Antibody Fv variants against a HicB-like antitoxin

The target is a bacterial protein containing a HicB-like antitoxin domain.

Target sequence: MQRRFKVILEKNDSNGYTVTVPALPGCVTQGKNKSEALERIREAIQGYLEALEIEGLPMPESDIDVAEVEVAYGV

Starting Fv, numbered sequentially along each chain: VH: QVQLVQSGAEVKKPGASVKVSCKASGYTFTYFDIHWVRQAPGQGLEWMGWIFPKTGSTNYAQKVQGRVTMTADTSTSTAYMDLRSLRSDDTAVYYCARFTSPGGLNVWGQGTTVTVSS VL: DIVMTQTPLSLSVTPGQPASISCKSSQSLVISNGINFLYWYLQKPGQPPQLLIYEASNRASGVPDRFSGSGSGTDFTLKISRVEAEDVGIYYCMQTRGLTYTFGQGTKVEIK

Computed backbone of the complex, before any changes:
């Protein structure tokens, strides 16, 4: 069964990317570029969920929502 | 039970190479980086590098760049660290450790003593 | 590389008394969501290191609540509220902010 998790990418000090998972507290990894960072966070999410399952801890029930709003500012 | 088991102690001469193995069990090997950390006698911990087993991607500490190769065999869930052109100051205990988010290096192997002497 | 500086490098503590270890990084370890890429380890005599604190302030599974971590950005502290004989060893901080990781020099804690 596939699950979807929203991630946040942020450039880091090494010209790579840090990726965090809002629905999974503390789940984070880095990669040398966006493609590697996304692949590494995919595996990190799977490892996070596997660890919860092994420890018998609750799985996350839902992901977060992301929205865009348009605003007028300045001229 | 999550576990990392390393190969046995090695005695080497200067100029030789050593390859240390790290067998993982109790978890999905490709989900986590494997890190190598060494400790010279009476000294602190020195990070050497990591490998991402899914792709074989690596990153090495500057001090060992050019002399180290880290590999992973996903069919046997085993990581390897190959250090070449050994010098006496490479004498150390070599650890493998699993990195997880958020837990960091939360599972360590038992360590492998490598002695480099003439 | 990010340099990690620990103080003191050695501590001699009477059993039951508190201990405090400082770790300072040459660059900020906090990211935009408040996560600090800082970890504390204990290496007991003759053993591999073991995780105590992850992401600056969270105790690892099985770690007694007398251990606590605090700090953010560049300044971090590990506290032991009451030192016990089993707490003897060398304590290390470690940063993981980038693709390369670094340890502090270590702080040796002894019972006296």
């Amino acid at each position: 069964m596939q699950r979807r998790f929203k991630v946040i990418l942020e450039k880091n000090d090494s010209n790579g990317y840090t990726v965090t998972v809002p629905a999974l507290p503390g789940c984070v990894t880095q990669g040398k570029n966006k493609s590697e960072a996304l692949e590494r966070i995919r595996e990190a999410i799977q490892g996070y969920l596997e660890a919860l399952e092994i420890e018998g801890l609750p799985m996350p029930e839902s992901d977060i929502d992301v929205a865009e709003v348009e605003v007028a500012y300045g001229v | 039970q999550v576990q990392l088991v390393q190969s046995g102690a090695e005695v080497k001469k200067p100029g030789a190479s050593v390859k240390v193995s790290c067998k993982a069990s109790g978890y999905t090997f490709t989900y986590f980086d494997i890190h190598w950390v060494r400790q010279a006698p009476g000294q602190g911990l020195e990070w050497m590098g990591w490998i991402f087993p899914k792709t074989g991607s690596t990153n090495y500490a500057q001090k060992v760049q050019g002399r180290v190769t880290m590999t992973a065999d996903t069919s046997t869930s085993t990581a390897y660290m190959d250090l070449r052109s050994l010098r006496s100051d490479d004498t150390a205990v070599y650890y493998c450790a699993r990195f997880t988010s958020p837990g960091g290096l939360n599972v360590w192997g038992q360590g492998t003593t490598v002695t480099v002497s003439s | 590389d990010i340099v990690m500086t620990q103080t003191p490098l050695s501590l001699s503590v009477t059993p039951g008394q508190p201990a405090s270890i400082s770790c300072k990084s040459s660059q900020s370890l906090v990211i935009s969501n408040g996560i600090n890429f800082l970890y504390w380890y204990l290496q007991k005599p003759g053993q591999p290191p073991q995780l105590l604190i992850y992401e600056a302030s969270n105790r690892a599974s099985g770690v007694p609540d007398r251990f606590s971590g605090s700090g953010s950005g560049t300044d971090f502290t590990l506290k032991i509220s009451r030192v016990e004989a089993e707490d003897v060893g060398i304590y290390y901080c470690m940063q993981t902010r980038g693709l390369t990781y670094t340890f502090g020099q270590g702080t040796k804690v002894e019972i006296k």

All structures and outcomes here are computed, so the comparisons reflect predicted interfaces and not measured affinities.

Step 1 combines heavy-chain P102Y with light-chain N33Y and comes out behind the starting design in the prediction. Heavy-chain P102 in CDR-H3 rests against target G26 and Y48, while light-chain N33 only grazes target T20. The variant cannot be placed reliably. Tyrosine may fit poorly in the compact proline's space, but either substitution could be responsible.

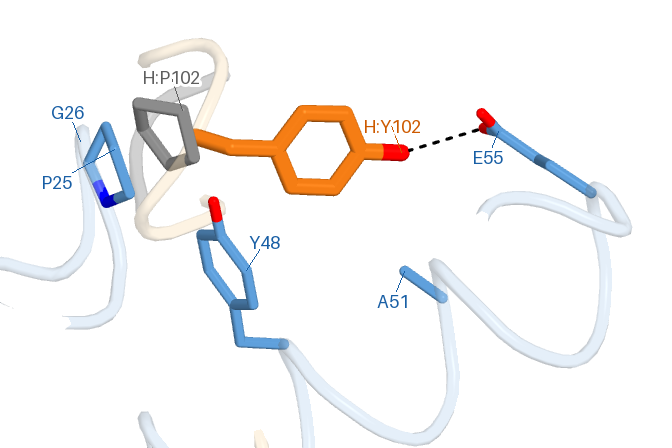
Heavy-chain P102Y near target G26 and Y48, with the old side chain gray, the new one orange and target residues blue. Here and below, any dashes link polar atoms that lie close in one sampled model; the text counts only contacts that most of the models share.

Step 2, heavy-chain T30R with light-chain G98D, leaves predicted binding about the same and is not kept. The arginine turns a marginal contact with target E43 into a salt bridge. The aspartate forms a backbone hydrogen bond to target Q30 but sits near the negative target D13, so attraction and repulsion may cancel.

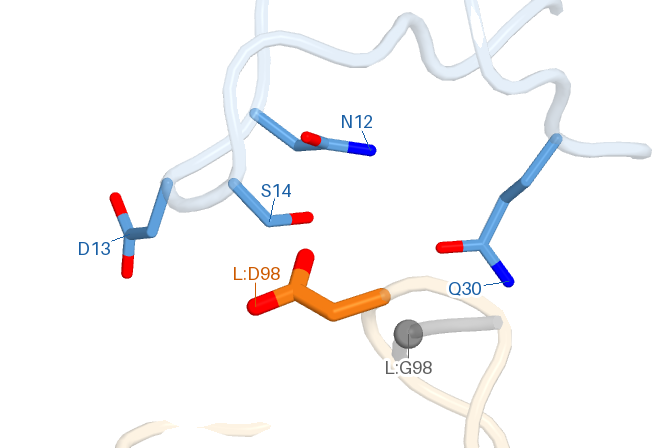
Light-chain G98D beside target D13, S14 and Q30.

In step 3, heavy-chain Y31N and F52Y are predicted to weaken binding greatly. Both original rings lie on helical target surface, heavy-chain Y31 over Q46, G47 and E50, and heavy-chain F52 over E39, R40 and E43. Lost aromatic packing or a poorly accommodated hydroxyl could be the cause, though there is no dependable structure to check.

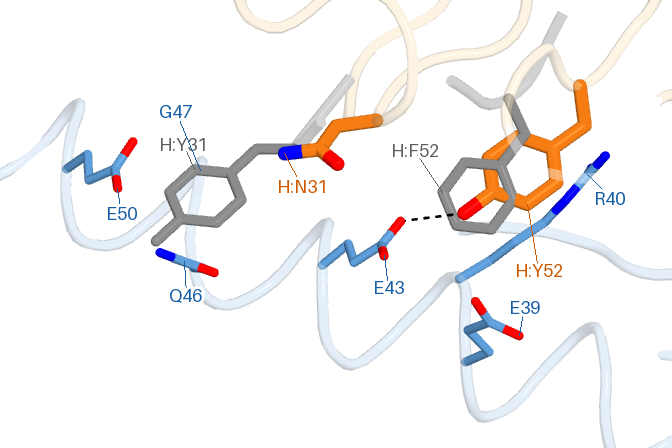
Heavy-chain F52Y and Y31N with target E39, R40, E43, Q46, G47 and E50.

Step 4 pairs heavy-chain T28L and Y31Q, and the predicted effect is strongly negative. Heavy-chain T28 hydrogen-bonds to target E50 through backbone and side chain. Leucine lacks that hydroxyl, and glutamine lacks the tyrosine's flat face, so CDR-H1 probably loses its hold on the helix. The new contacts are uncertain.

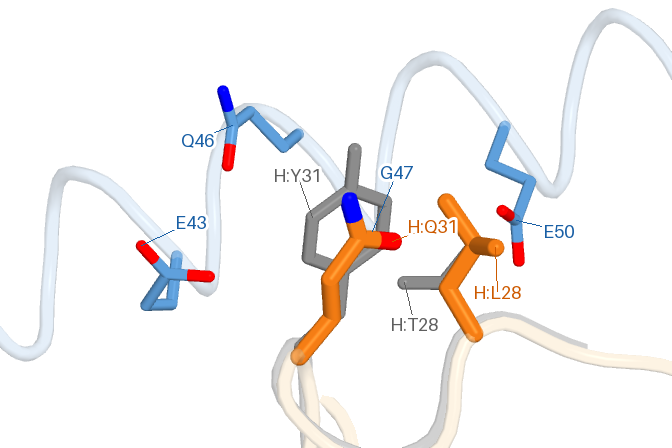
Heavy-chain Y31Q and T28L, laid onto the earlier design's pose, near target Q46, G47 and E50.

Step 5, heavy-chain T55S, is predicted to improve binding and becomes the running best. Threonine and serine both merely brush target E39 from CDR-H2. Farther away, light-chain I35 gains contact with target V28 and light-chain F37 loses target T18. These shifts do not clearly explain the gain.

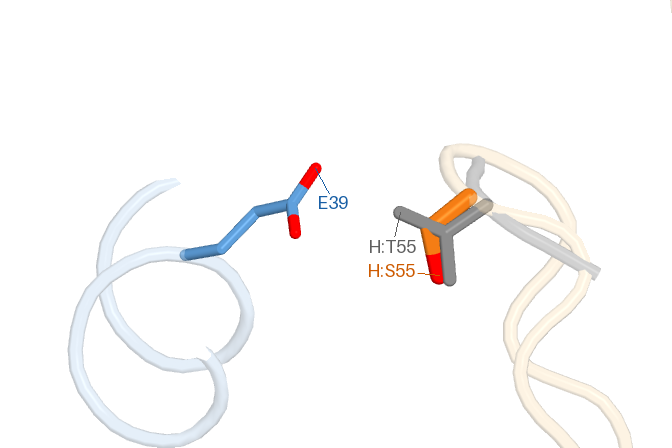
Heavy-chain T55S next to target E39.

With heavy-chain F52S and N59F, step 6 is much less likely to bind, by the model, and has no trustworthy pose. Serine removes the ring covering target E39, R40 and E43, while phenylalanine adds bulk where asparagine hardly reaches target K32. The missing ring is a plausible cause, but its effect is not isolated.

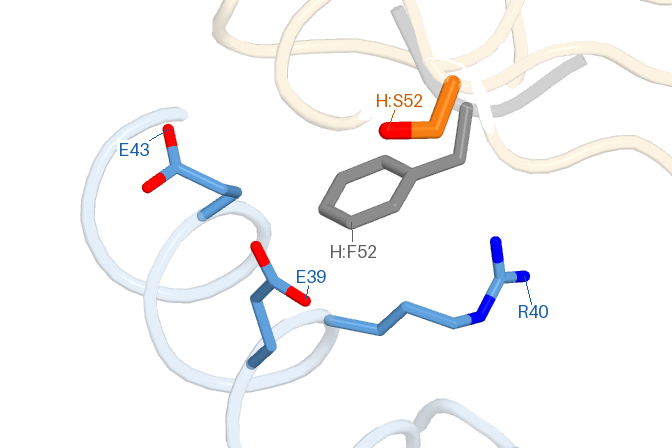
Heavy-chain F52S, laid onto the earlier design's pose, with target E39, R40 and E43.

Step 7 makes light-chain L99M, which is predicted to impair binding. The CDR-L3 leucine sits against target Q30, G31 and K32, and methionine keeps only G31 and K32. Heavy-chain Y31 also loses a hydrogen bond to target Q46. Leucine's branched tip seems to fit this patch better than a flexible, unbranched chain.

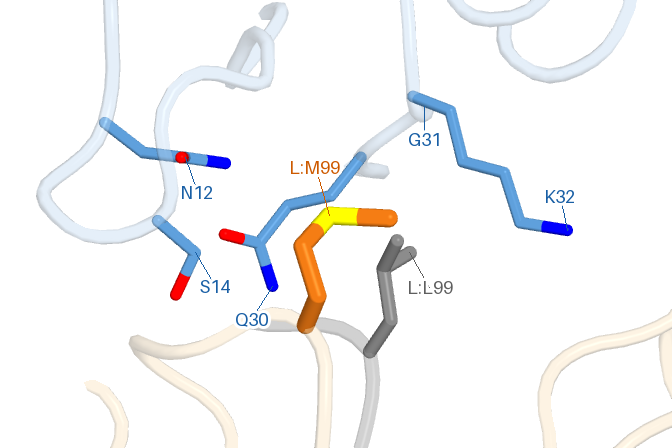
Light-chain L99M against target Q30, G31 and K32.

Heavy-chain S57K and S101V put step 8 far behind in the prediction. Heavy-chain S57 hydrogen-bonds to target E36, and heavy-chain S101 to the backbone of target G26 and V28. Valine's side chain cannot make such bonds, and lysine may be too long despite its suitable charge. The variant's placement is too uncertain to confirm either idea.

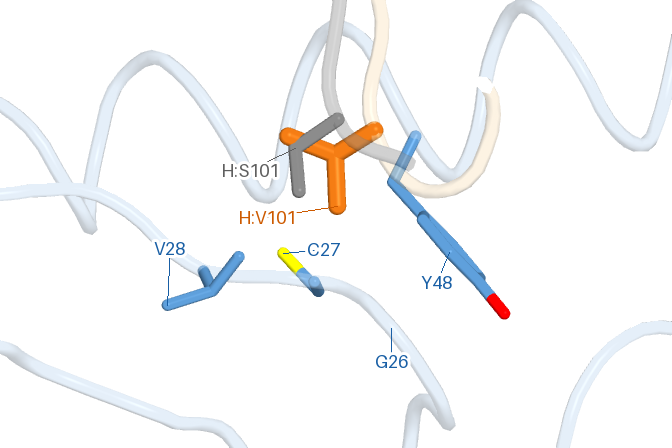
Heavy-chain S101V beside target G26, C27 and V28.

Step 9 introduces heavy-chain S57G and light-chain G98A, with a large negative predicted effect. Removing the serine forfeits the hydrogen bond to target E36. In the running best, light-chain G98 makes a backbone hydrogen bond to target Q30, whereas alanine only skims target S14 and Q30. Light-chain R97 picks up a backbone bond to Q30, apparently without making up the loss.

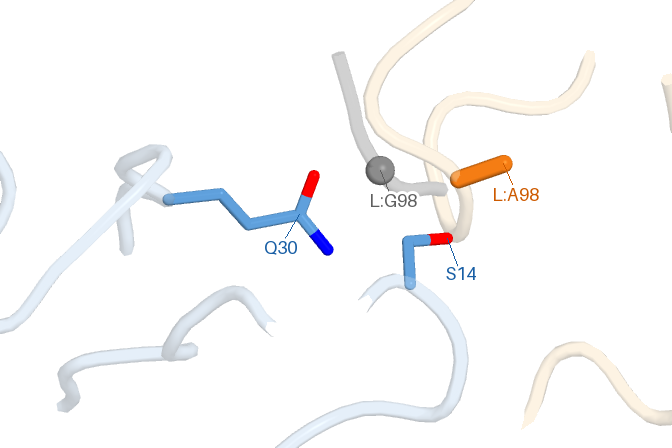
Light-chain G98A near target S14 and Q30.

Step 10, heavy-chain Y31N with light-chain I31V, is predicted to weaken binding sharply and yields no reliable complex. The isoleucine has only glancing contact with target T18, T20 and V28, while the tyrosine covers target Q46, G47 and E50 and hydrogen-bonds to Q46. Together with steps 3 and 4, this suggests the tyrosine matters, although none replaces it alone.

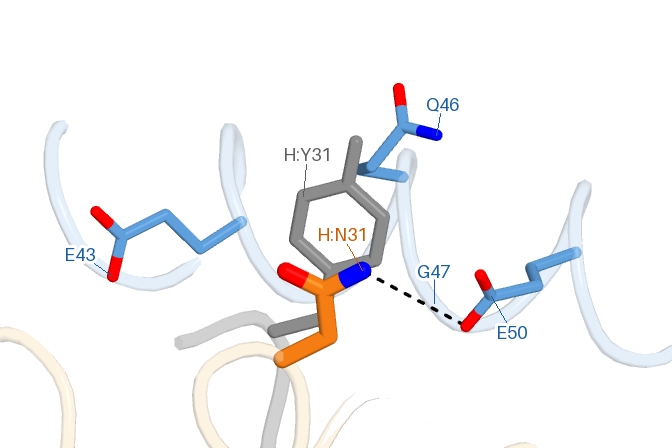
Heavy-chain Y31N facing target Q46, G47 and E50.

In step 11, heavy-chain S101R and light-chain L99N make the Fv far less likely to bind, by the model. Arginine may crowd the spot where serine bonds to the backbone of target G26 and V28. Asparagine offers less nonpolar surface than leucine to target Q30, G31 and K32. Without a credible pose, both explanations remain inferences.

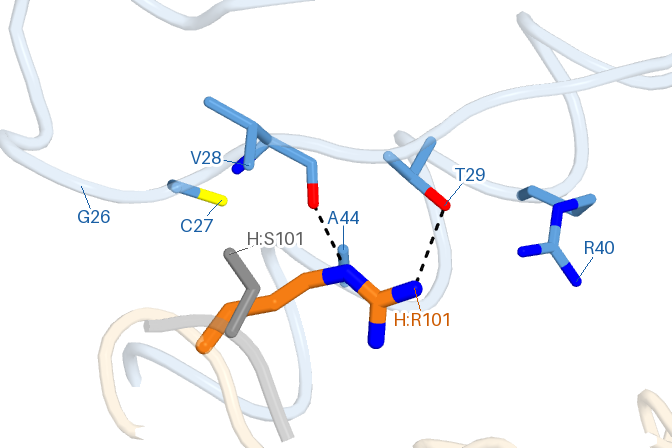
Heavy-chain S101R among target G26, C27, V28, R40 and A44.

Step 12 combines heavy-chain F32Y and G103F, comes out far ahead in the prediction and becomes the running best. Tyrosine keeps the ring contact with target G47 and adds hydrogen bonds to its backbone and to target E50. Phenylalanine reaches target Y48 from a position where glycine has no lasting contact. Heavy-chain V2 also meets target I54, although heavy-chain S101 loses its bond to target G26. Both substitutions plausibly tighten the fit along the same helix, and their shares are not separated.

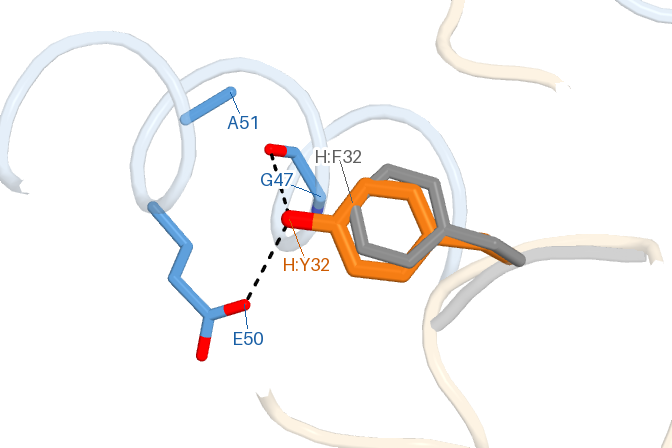
Heavy-chain F32Y alongside target G47, E50 and A51.

For step 13, heavy-chain R98E with light-chain L99I, the predicted effect is strongly negative. Glutamate loses the arginine's faint contact with target A51 and reverses a charge near an acidic helix. Isoleucine lies against target S14 in place of Q30, G31 and K32. Heavy-chain F103 also leaves target Y48, and light-chain F37 and G98 lose contacts with target Q30, suggesting a wider disturbance.

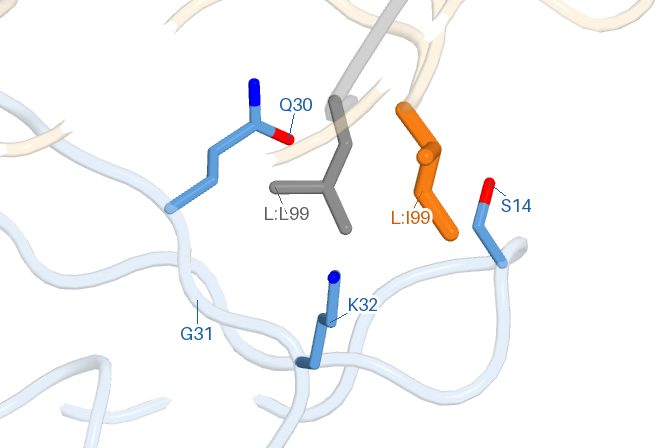
Light-chain L99I with target S14, Q30, G31 and K32.

Step 14 makes heavy-chain F103I alone and is predicted to impair binding severely. Phenylalanine leans on target Y48, but isoleucine finds no stable partner. Heavy-chain V2 loses target I54, and light-chain F37 and E55 lose target Q30 and G26, respectively. Hydrophobicity alone appears insufficient here, and the ring's reach and shape probably count.

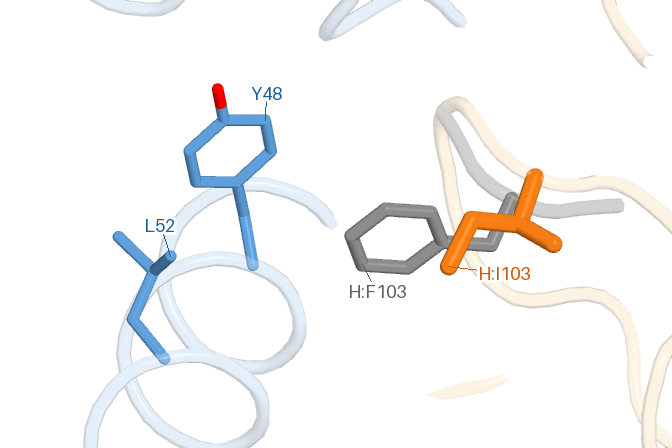
Heavy-chain F103I near target Y48 and L52.

Light-chain G98Q leaves step 15 far behind the running best in the prediction. The backbone hydrogen bond to target Q30 gives way to a slight touch, heavy-chain F103 loses target Y48, and heavy-chain D33 approaches the like-charged target E43. Aspartate makes the Q30 bond and is tolerated in step 2, so backbone position may matter more than side-chain size.

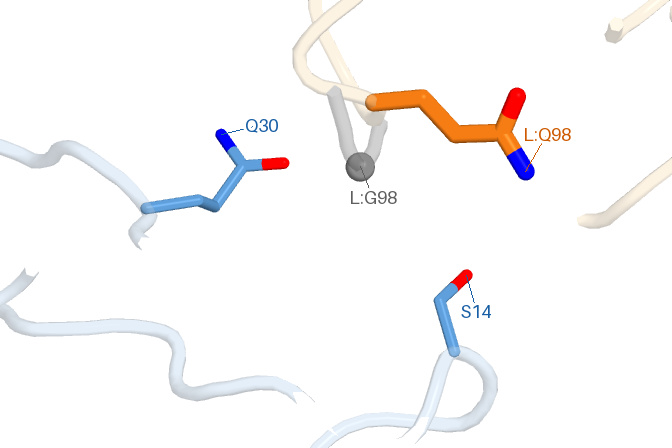
Light-chain G98Q beside target S14 and Q30.

Step 16, light-chain N33H, is about neutral in the prediction and is not carried forward. Asparagine scarcely reaches target T20, whereas histidine settles against target I8. Light-chain T96 meanwhile loses its backbone hydrogen bond to target Q30, which may offset the new packing.

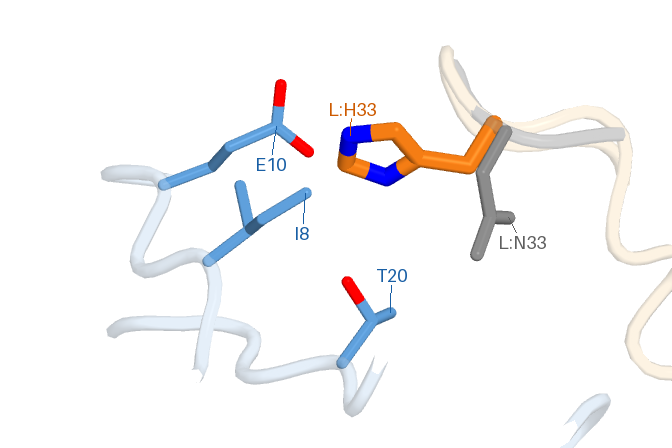
Light-chain N33H with target I8, E10 and T20.

In step 17, heavy-chain Y32D is predicted to weaken binding. Aspartate only grazes target G47, giving up the tyrosine's packing and its hydrogen bonds to target G47 and E50. It is probably too short, and its charge is a poor match for the nearby glutamate.

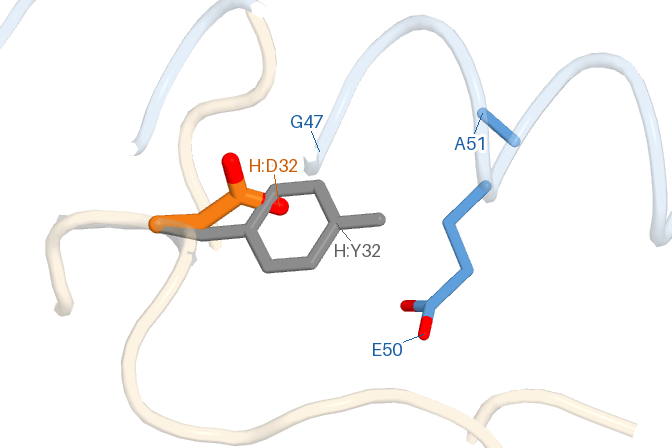
Heavy-chain Y32D facing target G47, E50 and A51.

Step 18, light-chain I31Y, comes out roughly level in the prediction, so the running best stands. Tyrosine replaces loose contacts with packing against target E10, T18 and T20 and a hydrogen bond to E10. However, light-chain F37, T96 and G98 lose contacts with target Q30, while light-chain R97 gains a backbone bond to it. The ring seems to trade one patch for another.

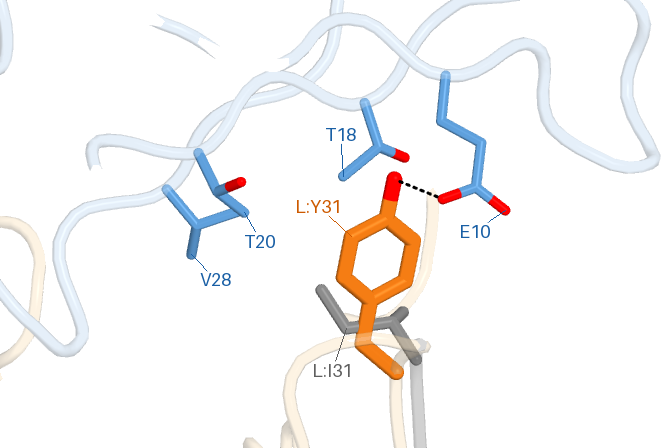
Light-chain I31Y over target E10, T18, T20 and V28.

The best design overall is that of step 12, which carries heavy-chain F32Y, T55S and G103F. It comes out far ahead of the start in the prediction, with a confidently modelled interface.

Final sequence: VH: QVQLVQSGAEVKKPGASVKVSCKASGYTFTYYDIHWVRQAPGQGLEWMGWIFPKSGSTNYAQKVQGRVTMTADTSTSTAYMDLRSLRSDDTAVYYCARFTSPFGLNVWGQGTTVTVSS VL: DIVMTQTPLSLSVTPGQPASISCKSSQSLVISNGINFLYWYLQKPGQPPQLLIYEASNRASGVPDRFSGSGSGTDFTLKISRVEAEDVGIYYCMQTRGLTYTFGQGTKVEIK

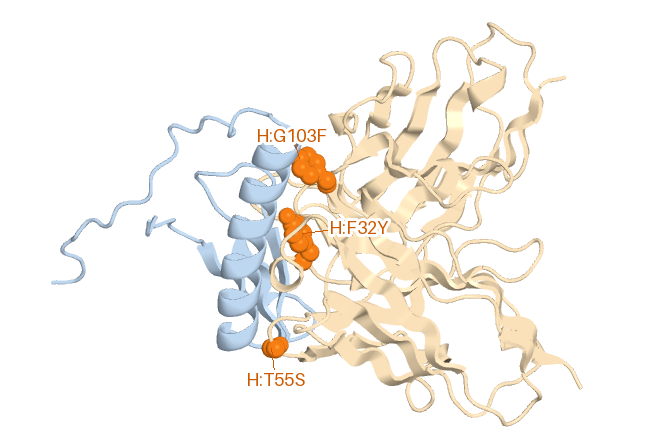
The whole final complex, with the target pale blue, the binder pale orange and the side chains that differ from the start as orange spheres.

The predictions favor aromatic side chains along the target's helical surface from E39 to E50. On the heavy chain, these are Y31 and Y32 around target G47 and E50, F103 at target Y48, and W50 and F52 at target R40. Polar partners surround them: heavy-chain D33 and K54 form salt bridges with target R40 and E43, and heavy-chain T28 and S57 hydrogen-bond to target E50 and E36. Compact heavy-chain S101 and P102 appear to suit the stretch around target G26 and V28, and serine is preferred to threonine at heavy-chain position 55.

On the light chain, the predictions favor leucine at 99 against target Q30, G31 and K32, and a backbone at 98 that can bond to Q30. Larger rings at light-chain positions 31 and 33 bring no net predicted benefit. The clearest substitutions to avoid are heavy-chain F103I and Y32D and light-chain G98Q and L99M. Paired substitutions also argue, less directly, against removing the rings at heavy-chain 31 and 52 or replacing the small hydrogen-bonding serines at heavy-chain 57 and 101.